# Substitutions in a minibinder against a DUF6966 domain-containing protein

The target is a DUF6966 domain-containing protein from Gammaproteobacteria, possibly just one domain of it. The site combines helices bearing two tryptophans and an aspartate with loops that offer glycine backbone, a histidine and several hydrophobic side chains.

Target sequence: MESKPDQLLHVIEEAAALMRSVGEDHWAGWLEKDARWIRASDFYGVQHFYSAFGGMGSITDLVIHPLNKHRVAESEISAVNDRLQYLLGRGYELAQEVRREEAGG

Starting binder, 81 residues: SSEEIAARIIRRIYRYIGRVKDPKKRKKLIELLPELGDDIELIFKLNNRKKELHDIDDEEEKFDLLEEILEELVEEKEEEQ

The predicted pose of the binder on its target:
């Protein structure tokens, strides 16, 4: 059974790879930094990932679409956004759990 | 569809605008946002530029920059007509 931080790392890596594959470099770069920190056992990576969520302009607002210069076919827009939303939602939940455990929960 | 996604973007921005504490600022934003009309390209451009807001800690400063971005996009629309 993988630890929660390792589960989080895999989710972040998968989300970043998806983002890179469609040309979303801003948030992919953000997540890649988080992944590097988490891989090095630096809790800052979890906090930095968590800080990407919530509020105007956050990763929660991200939409993958050709009009945003993303490399995605019209027929694939819904599936890509659904997959990304799933990964980010899962990551958010894992980050909450890791943060809770670190606080002594 | 792209139209449905654009509509969701606009609804989400209206929800953010609802959090603005200064009524004059809120009114200004409510008046500016519809000036984009149904220009899907400008709506997606607005959504992408929201990334500029993320590093701003103060919510009222976020809304000031949002207003500025909206004014720029409205000017772009007017010049294209």
């Amino acid at each position: 059974m993988e630890s929660k931080p390792d589960q989080l790392l895999h989710v972040i890596e998968e989300a970043a790879a998806l983002m890179r594959s469609v040309g979303e470099d801003h948030w992919a770069g953000w997540l890649e930094k988080d992944a590097r920190w988490i891989r090095a056992s630096d809790f800052y990576g979890v906090q930095h990932f968590y800080s990407a969520f919530g509020g105007m302009g956050s990763i929660t607002d991200l939409v993958i679409h050709p009009l945003n210069k993303h490399r995605v076919a019209e027929s694939e827009i819904s599936a890509v956004n659904d997959r990304l939303q799933y990964l980010l939602g899962r990551g958010y939940e894992l980050a909450q759990e890791v943060r809770r455990e670190e606080a002594g929960g | 569809s792209s139209e449905e996604i654009a509509a969701r973007i606009i609804r989400r921005i209206y929800r953010y605008i609802g959090r603005v504490k200064d009524p004059k600022k809120r009114k200004k934003l409510i008046e500016l946002l519809p000036e984009l009309g149904d220009d899907i390209e400008l709506i997606f451009k607005l959504n992408n530029r929201k990334k500029e807001l993320h590093d701003i800690d103060d919510e009222e400063e976020k809304f000031d920059l949002l207003e500025e971005i909206l004014e720029e996009l409205v000017e772009e629309k007017e010049e294209e007509q």

Every structure and binding outcome here is a prediction from a modeled interface, not a measurement.

At the start, binder helix 1 reaches target G55, M56, D61, V63 and H65. Helix 3 stretches from target L67 to W27 and W30, and helix 4 meets target M56. Each mutant is built on and compared with the parent, the best design so far.

## R12→L + F44→H + H54→V

Checked in silico, R12→L + F44→H + H54→V looks like a major downgrade. In the parent, binder R12 forms a salt bridge with target D61, F44 rests against target H65 and L67, and H54 meets the target tryptophans. The mutant has no reliable bound model, so the damage cannot be assigned to any one substitution.

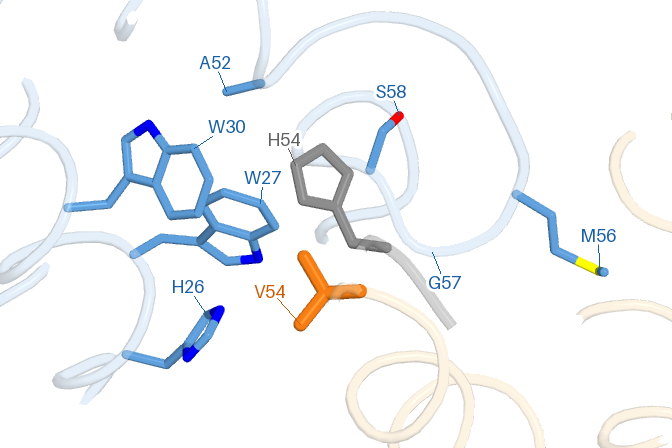
Binder H54→V near target W27, W30, G57 and S58, with the old side chain gray, the new one orange and target residues blue. Dashes in these pictures mark polar contacts in a single prediction; some don't hold up in repeat predictions, and the text doesn't count them.

## E41→Y + H54→F

The E41→Y + H54→F mutant is predicted to bind better and becomes the parent. On binder helix 3, F54 keeps histidine's contacts with target W27, W30, G57 and S58 and adds A52. Binder Y41 only grazes target L67, where glutamate packed. The fuller packing at 54 is a plausible cause, but neither substitution is tested alone.

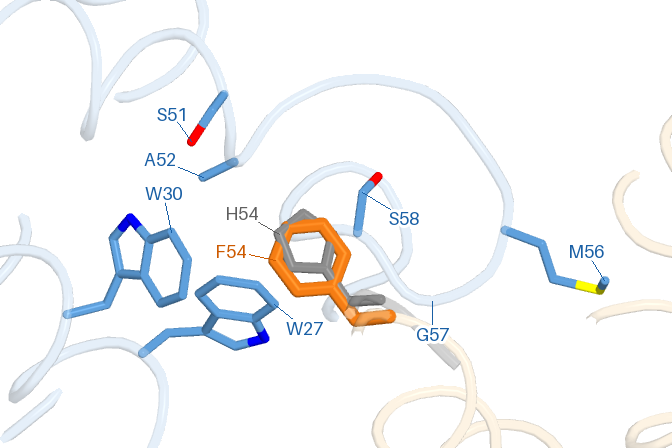
Binder H54→F beside target W27, W30 and A52.

## R12→E + Y41→L + N48→T

R12→E + Y41→L + N48→T makes predicted binding much weaker. Binder position 12 loses its salt bridge to target D61, and Y16, a turn along helix 1, also lets go of that aspartate. Putting one carboxylate near another probably unsettles this patch. Binder L41 now packs against target L67 and T48 hydrogen bonds to target N68, but these gains do not compensate.

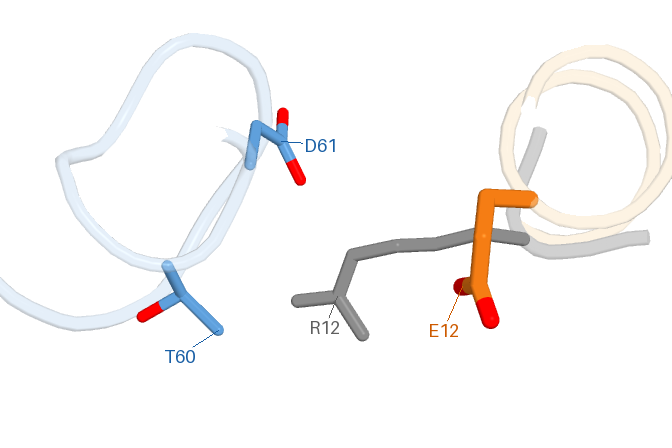
Binder R12→E with target T60 and D61.

## S2→A

Modeled binding deteriorates after S2→A. At the start of helix 1, the parent's serine hydrogen bonds to target H65 and E74, whereas alanine only brushes H65. The substitution removes just a hydroxyl, which suggests that those bonds help hold down this end of the helix.

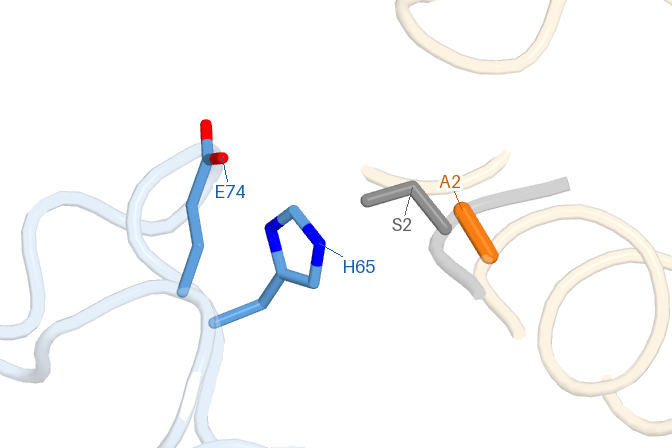
Binder S2→A with target H65 and E74.

## F54→I

Once F54→I is made, the computed interaction is undermined. Binder I54 still reaches target W27 and G57 but loses W30, A52 and S58. Hydrophobicity alone seems insufficient here: a flat ring can span a surface that a branched side chain covers only partly.

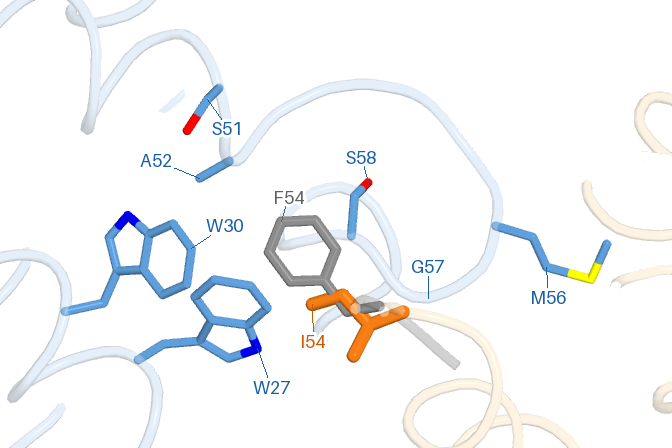
Binder F54→I among target W27, W30, A52, G57 and S58.

## N47→W

In silico, N47→W looks like a severe downgrade. From helix 3, binder N47 hydrogen bonds to the backbone of target D61, and with tryptophan there is no convincing bound arrangement. An amide that close to the target's main chain probably leaves too little room for an indole.

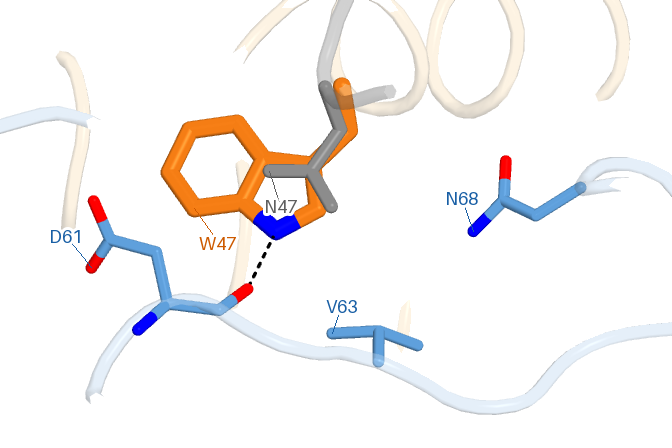
Binder N47→W near target D61, V63 and N68.

## R8→K + K50→R

For R8→K + K50→R, the interface is predicted to bind worse. Binder K50 pairs with target D61, while R50 turns to a salt bridge with target E24 and lies against G57 and L62. Binder position 8 loses a marginal contact with target Q85. New hydrogen bonds link binder R12 to target T60's backbone and binder N47 to target N68, so the contacts do not clearly explain the decline.

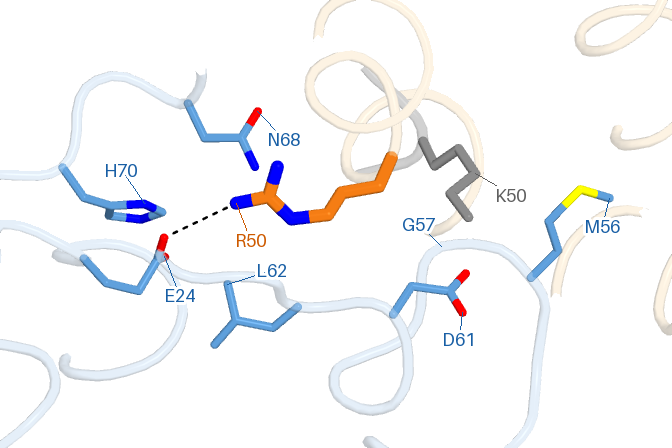
Binder K50→R with target E24, G57, D61 and L62.

## Y16→I + K51→H + L66→T

Y16→I + K51→H + L66→T makes expected binding far weaker, and the mutant cannot be placed reliably. The parent's Y16 covers target G55, M56 and D61, hydrogen bonding to D61 and the G55 backbone. An isoleucine side chain can make neither bond. Binder K51's salt bridge to target E24 and L66's packing against target M56 are also at stake, so the blame may be shared.

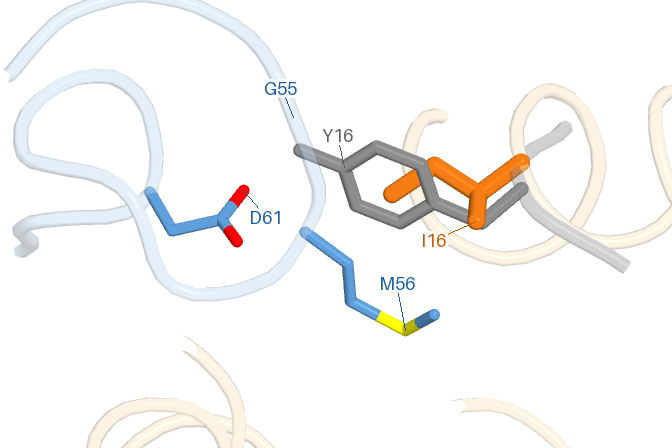
Binder Y16→I beside target G55, M56 and D61.

## N47→F + K51→Y + F63→W

Predicted binding deteriorates sharply after N47→F + K51→Y + F63→W, leaving no trustworthy complex. In the parent, these binder positions meet the target at the D61 backbone, E24 and H26, and M56, respectively. Three bulkier side chains may crowd the interface, which would fit the result for N47→W alone.

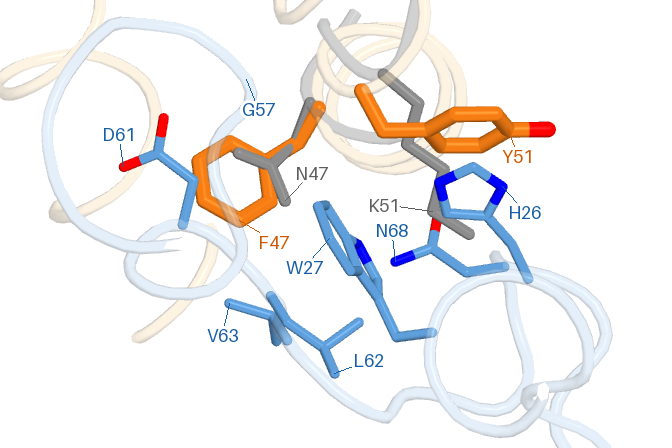
Binder K51→Y and N47→F near target H26, W27, D61 and N68.

## K50→L

Once K50→L is made, the modeled interaction is strengthened, and leucine is carried forward. This helix 3 position gives up its salt bridge to target D61 and only skims M56, G57 and D61, so the contacts do not explain the gain. Perhaps leucine is cheaper to bury than a charged lysine, especially with binder R12 available to pair with the aspartate.

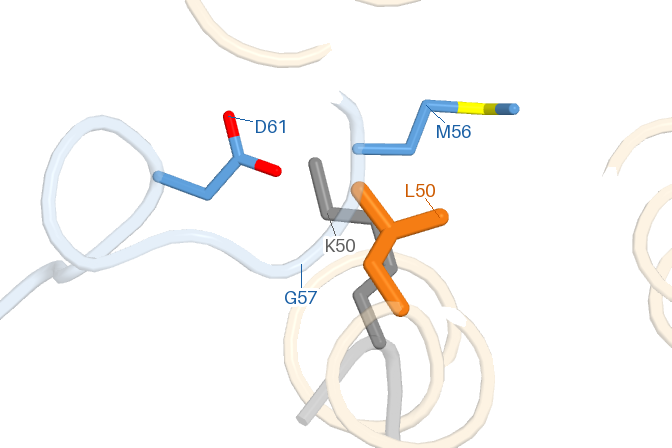
Binder K50→L with target M56, G57 and D61.

## Y16→R + N48→D + K62→L

Checked computationally, Y16→R + N48→D + K62→L looks like a large step down, with no dependable binding geometry. It removes binder Y16's ring and hydroxyl, along with the K62 side chain that bonds from helix 4 to target M56's backbone. Binder N48 has only a glancing contact with target N68, making the other two substitutions likelier culprits.

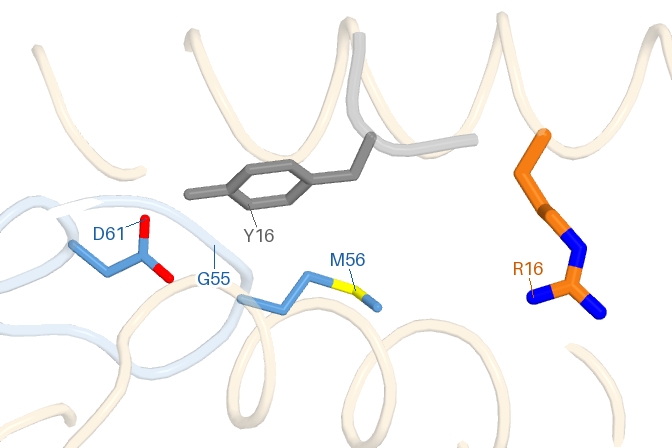
Binder Y16→R, laid onto the parent's pose, with target G55, M56 and D61.

## I9→M + F63→I

The I9→M + F63→I mutant is predicted to bind about the same, so the parent stays. Binder M9 rests on target V63 as isoleucine does, while I63 largely withdraws from target M56. Binder L50 and L66 gain packing against that methionine, and Y41 against target L67. This may offset the withdrawal and the contacts lost by binder S2, F44 and K62.

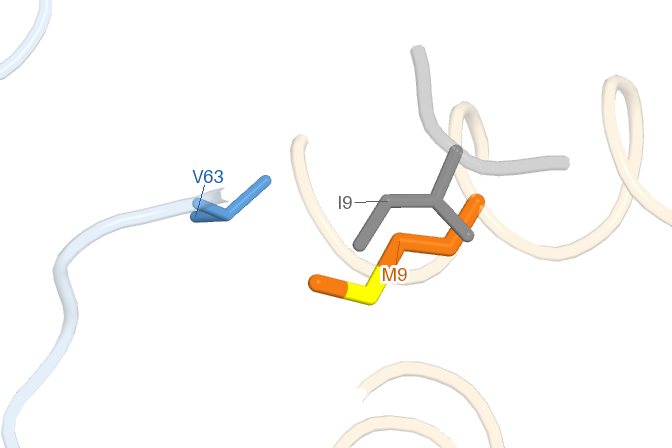
Binder I9→M next to target V63.

## Y41→L + F44→Y

Y41→L + F44→Y makes computed binding weaker. Binder L41 sits more firmly on target L67, but Y44 keeps only target H65 and L67, losing V63. Binder S2 also stops packing against target H65. The added hydroxyl may shift the ring unfavorably, though the two substitutions are not separated.

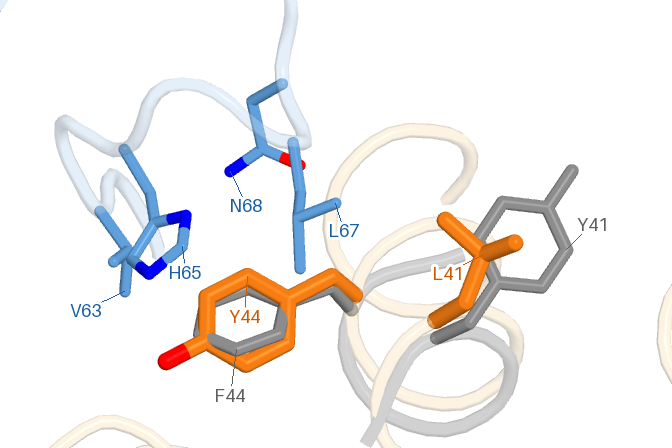
Binder F44→Y and Y41→L with target V63, H65 and L67.

## S2→K + Y16→L

Expected binding falls steeply after S2→K + Y16→L. Binder K2 hardly reaches target H65, losing serine's hydrogen bond. Binder L16 retains target M56 but gives up tyrosine's packing and hydrogen bonds at G55 and D61. Helix 1 loses polar anchors in two places, and both losses probably matter.

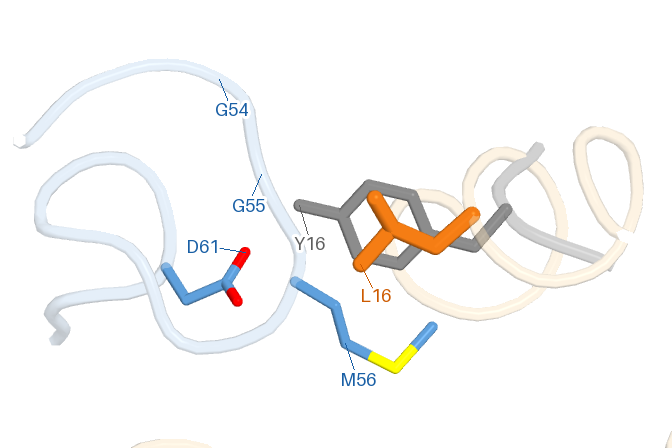
Binder Y16→L near target G55, M56 and D61.

## L53→A

With L53→A, the predicted interaction is roughly preserved, and the parent keeps leucine. Even alanine reaches target M56 from this spot on helix 3, and binder L50 and L66 gain contact with the same methionine. These neighbors may make up for the missing bulk.

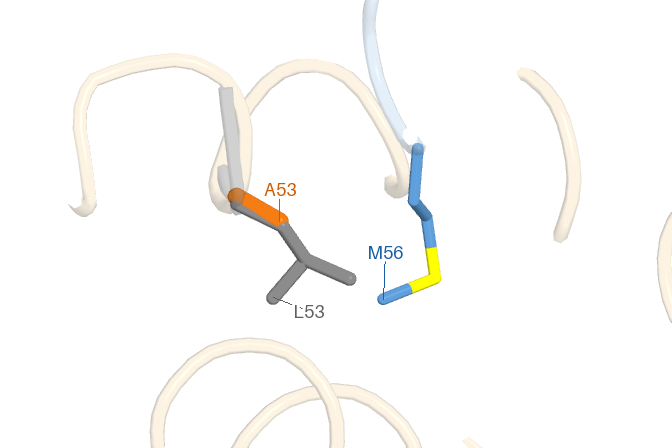
Binder L53→A beside target M56.

## D22→N + N48→G + F54→H

In silico, D22→N + N48→G + F54→H looks like an upgrade, and all three carry forward. Binder H54 keeps target W27, W30, G57 and S58, trading A52 packing for a hydrogen bond to the S51 backbone. Binder N22, in a loop, makes no lasting target contact, and G48 only grazes target N68.

Elsewhere on helix 3, binder I40, F44 and N47 gain packing against target L67, N68 and V63, respectively. The starting design also has H54 but lacks the S51 bond, so glycine may let the helix settle differently. No single substitution can be credited.

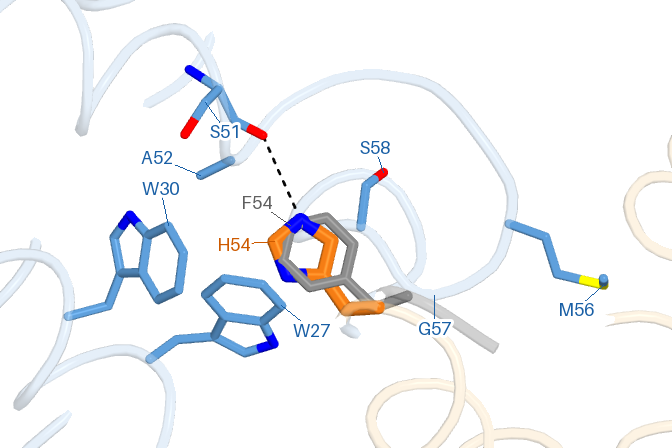
Binder F54→H with target W27, W30 and S51.

## I40→P + K51→P

For I40→P + K51→P, the modeled interface binds far worse. Binder P40 loses target L67, and P51 exchanges packing against target H26 for faint contact with W27 and G57. Binder N47's hydrogen bond to target N68 also disappears. Proline lacks the backbone NH that a helix relies on, so the pair probably distorts helix 3.

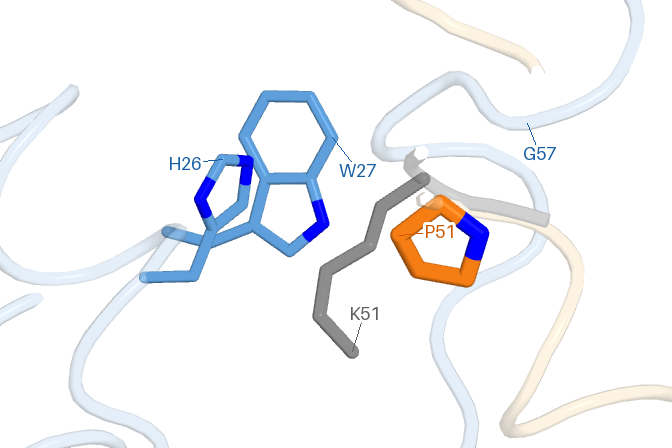
Binder K51→P near target H26, W27 and G57.

## L53→V

L53→V makes predicted binding weaker. Valine still contacts target M56, while binder L50 gains packing there and K62 loses it. Since alanine is tolerated, smaller size is an unlikely explanation. Valine's branching next to the backbone may suit this helical position poorly.

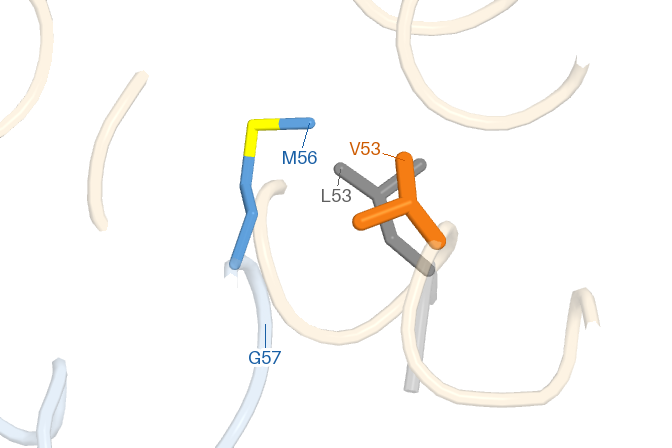
Binder L53→V with target M56 and G57.

## S2→A + K51→H

Computed binding deteriorates after S2→A + K51→H. Binder H51 adds target W27 to its H26 contact, but A2 loses the hydrogen bond to target H65. Packing against target L67 shifts from binder I40 to Y41, and binder F44 loses target N68. S2→A is unfavorable alone, so it may account for the decline, leaving histidine's own effect unresolved.

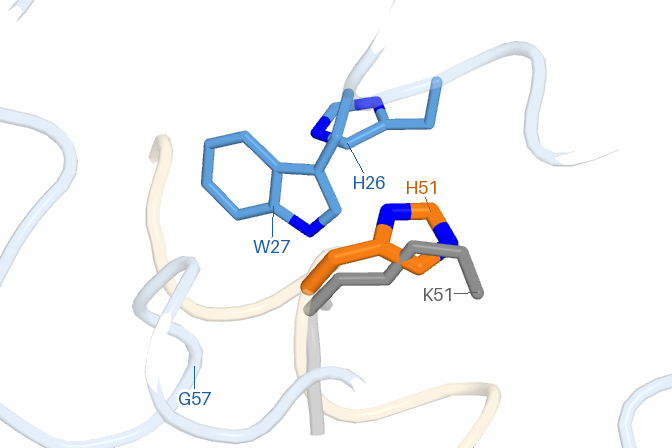
Binder K51→H beside target H26, W27 and G57.

## The best design: D22→N + E41→Y + N48→G + K50→L

Final sequence: SSEEIAARIIRRIYRYIGRVKNPKKRKKLIELLPELGDDIYLIFKLNGRLKELHDIDDEEEKFDLLEEILEELVEEKEEEQ

This design is predicted to bind far better than the start, with a confidently modeled interface. Binder position 54 ends as the histidine it began with.

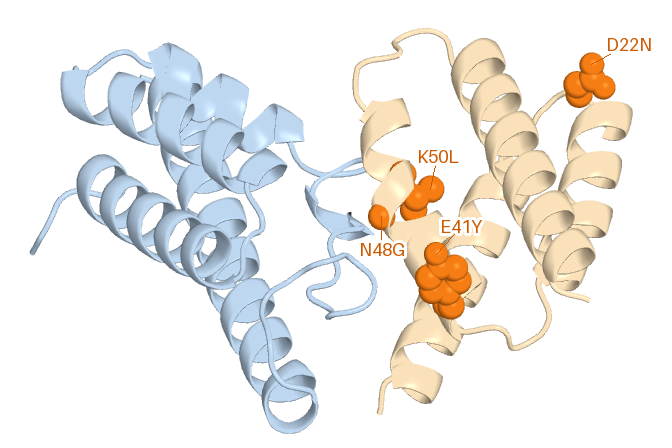
The whole final complex, with the target pale blue, the binder pale orange and the side chains that differ from the start as orange spheres.

## What this target wants from a binder

The predictions favor a polar network around target D61: a positive charge at binder R12, a ring with a hydroxyl at Y16, and a compact amide at N47. Evidence for R12 and Y16 comes from combined substitutions, while N47 is tested alone. Nearby, at binder position 50, leucine is preferred to lysine.

They also favor a flat ring, histidine or phenylalanine, at binder position 54 against target W27 and W30. Target M56 is enclosed by binder Y16, L53, K62, F63 and L66, with some latitude at 53 and 63. Along the target loop from V63 to N68, the best model uses hydrophobic binder I5, I9, I40 and F44, plus the S2 hydroxyl for target H65.

The predictions argue against a bulky aromatic at binder position 47, isoleucine at 54, valine at 53 and loss of the hydroxyl at 2. Combinations that replace Y16, remove the positive charge at 12 or put prolines in helix 3 fare especially badly in the models.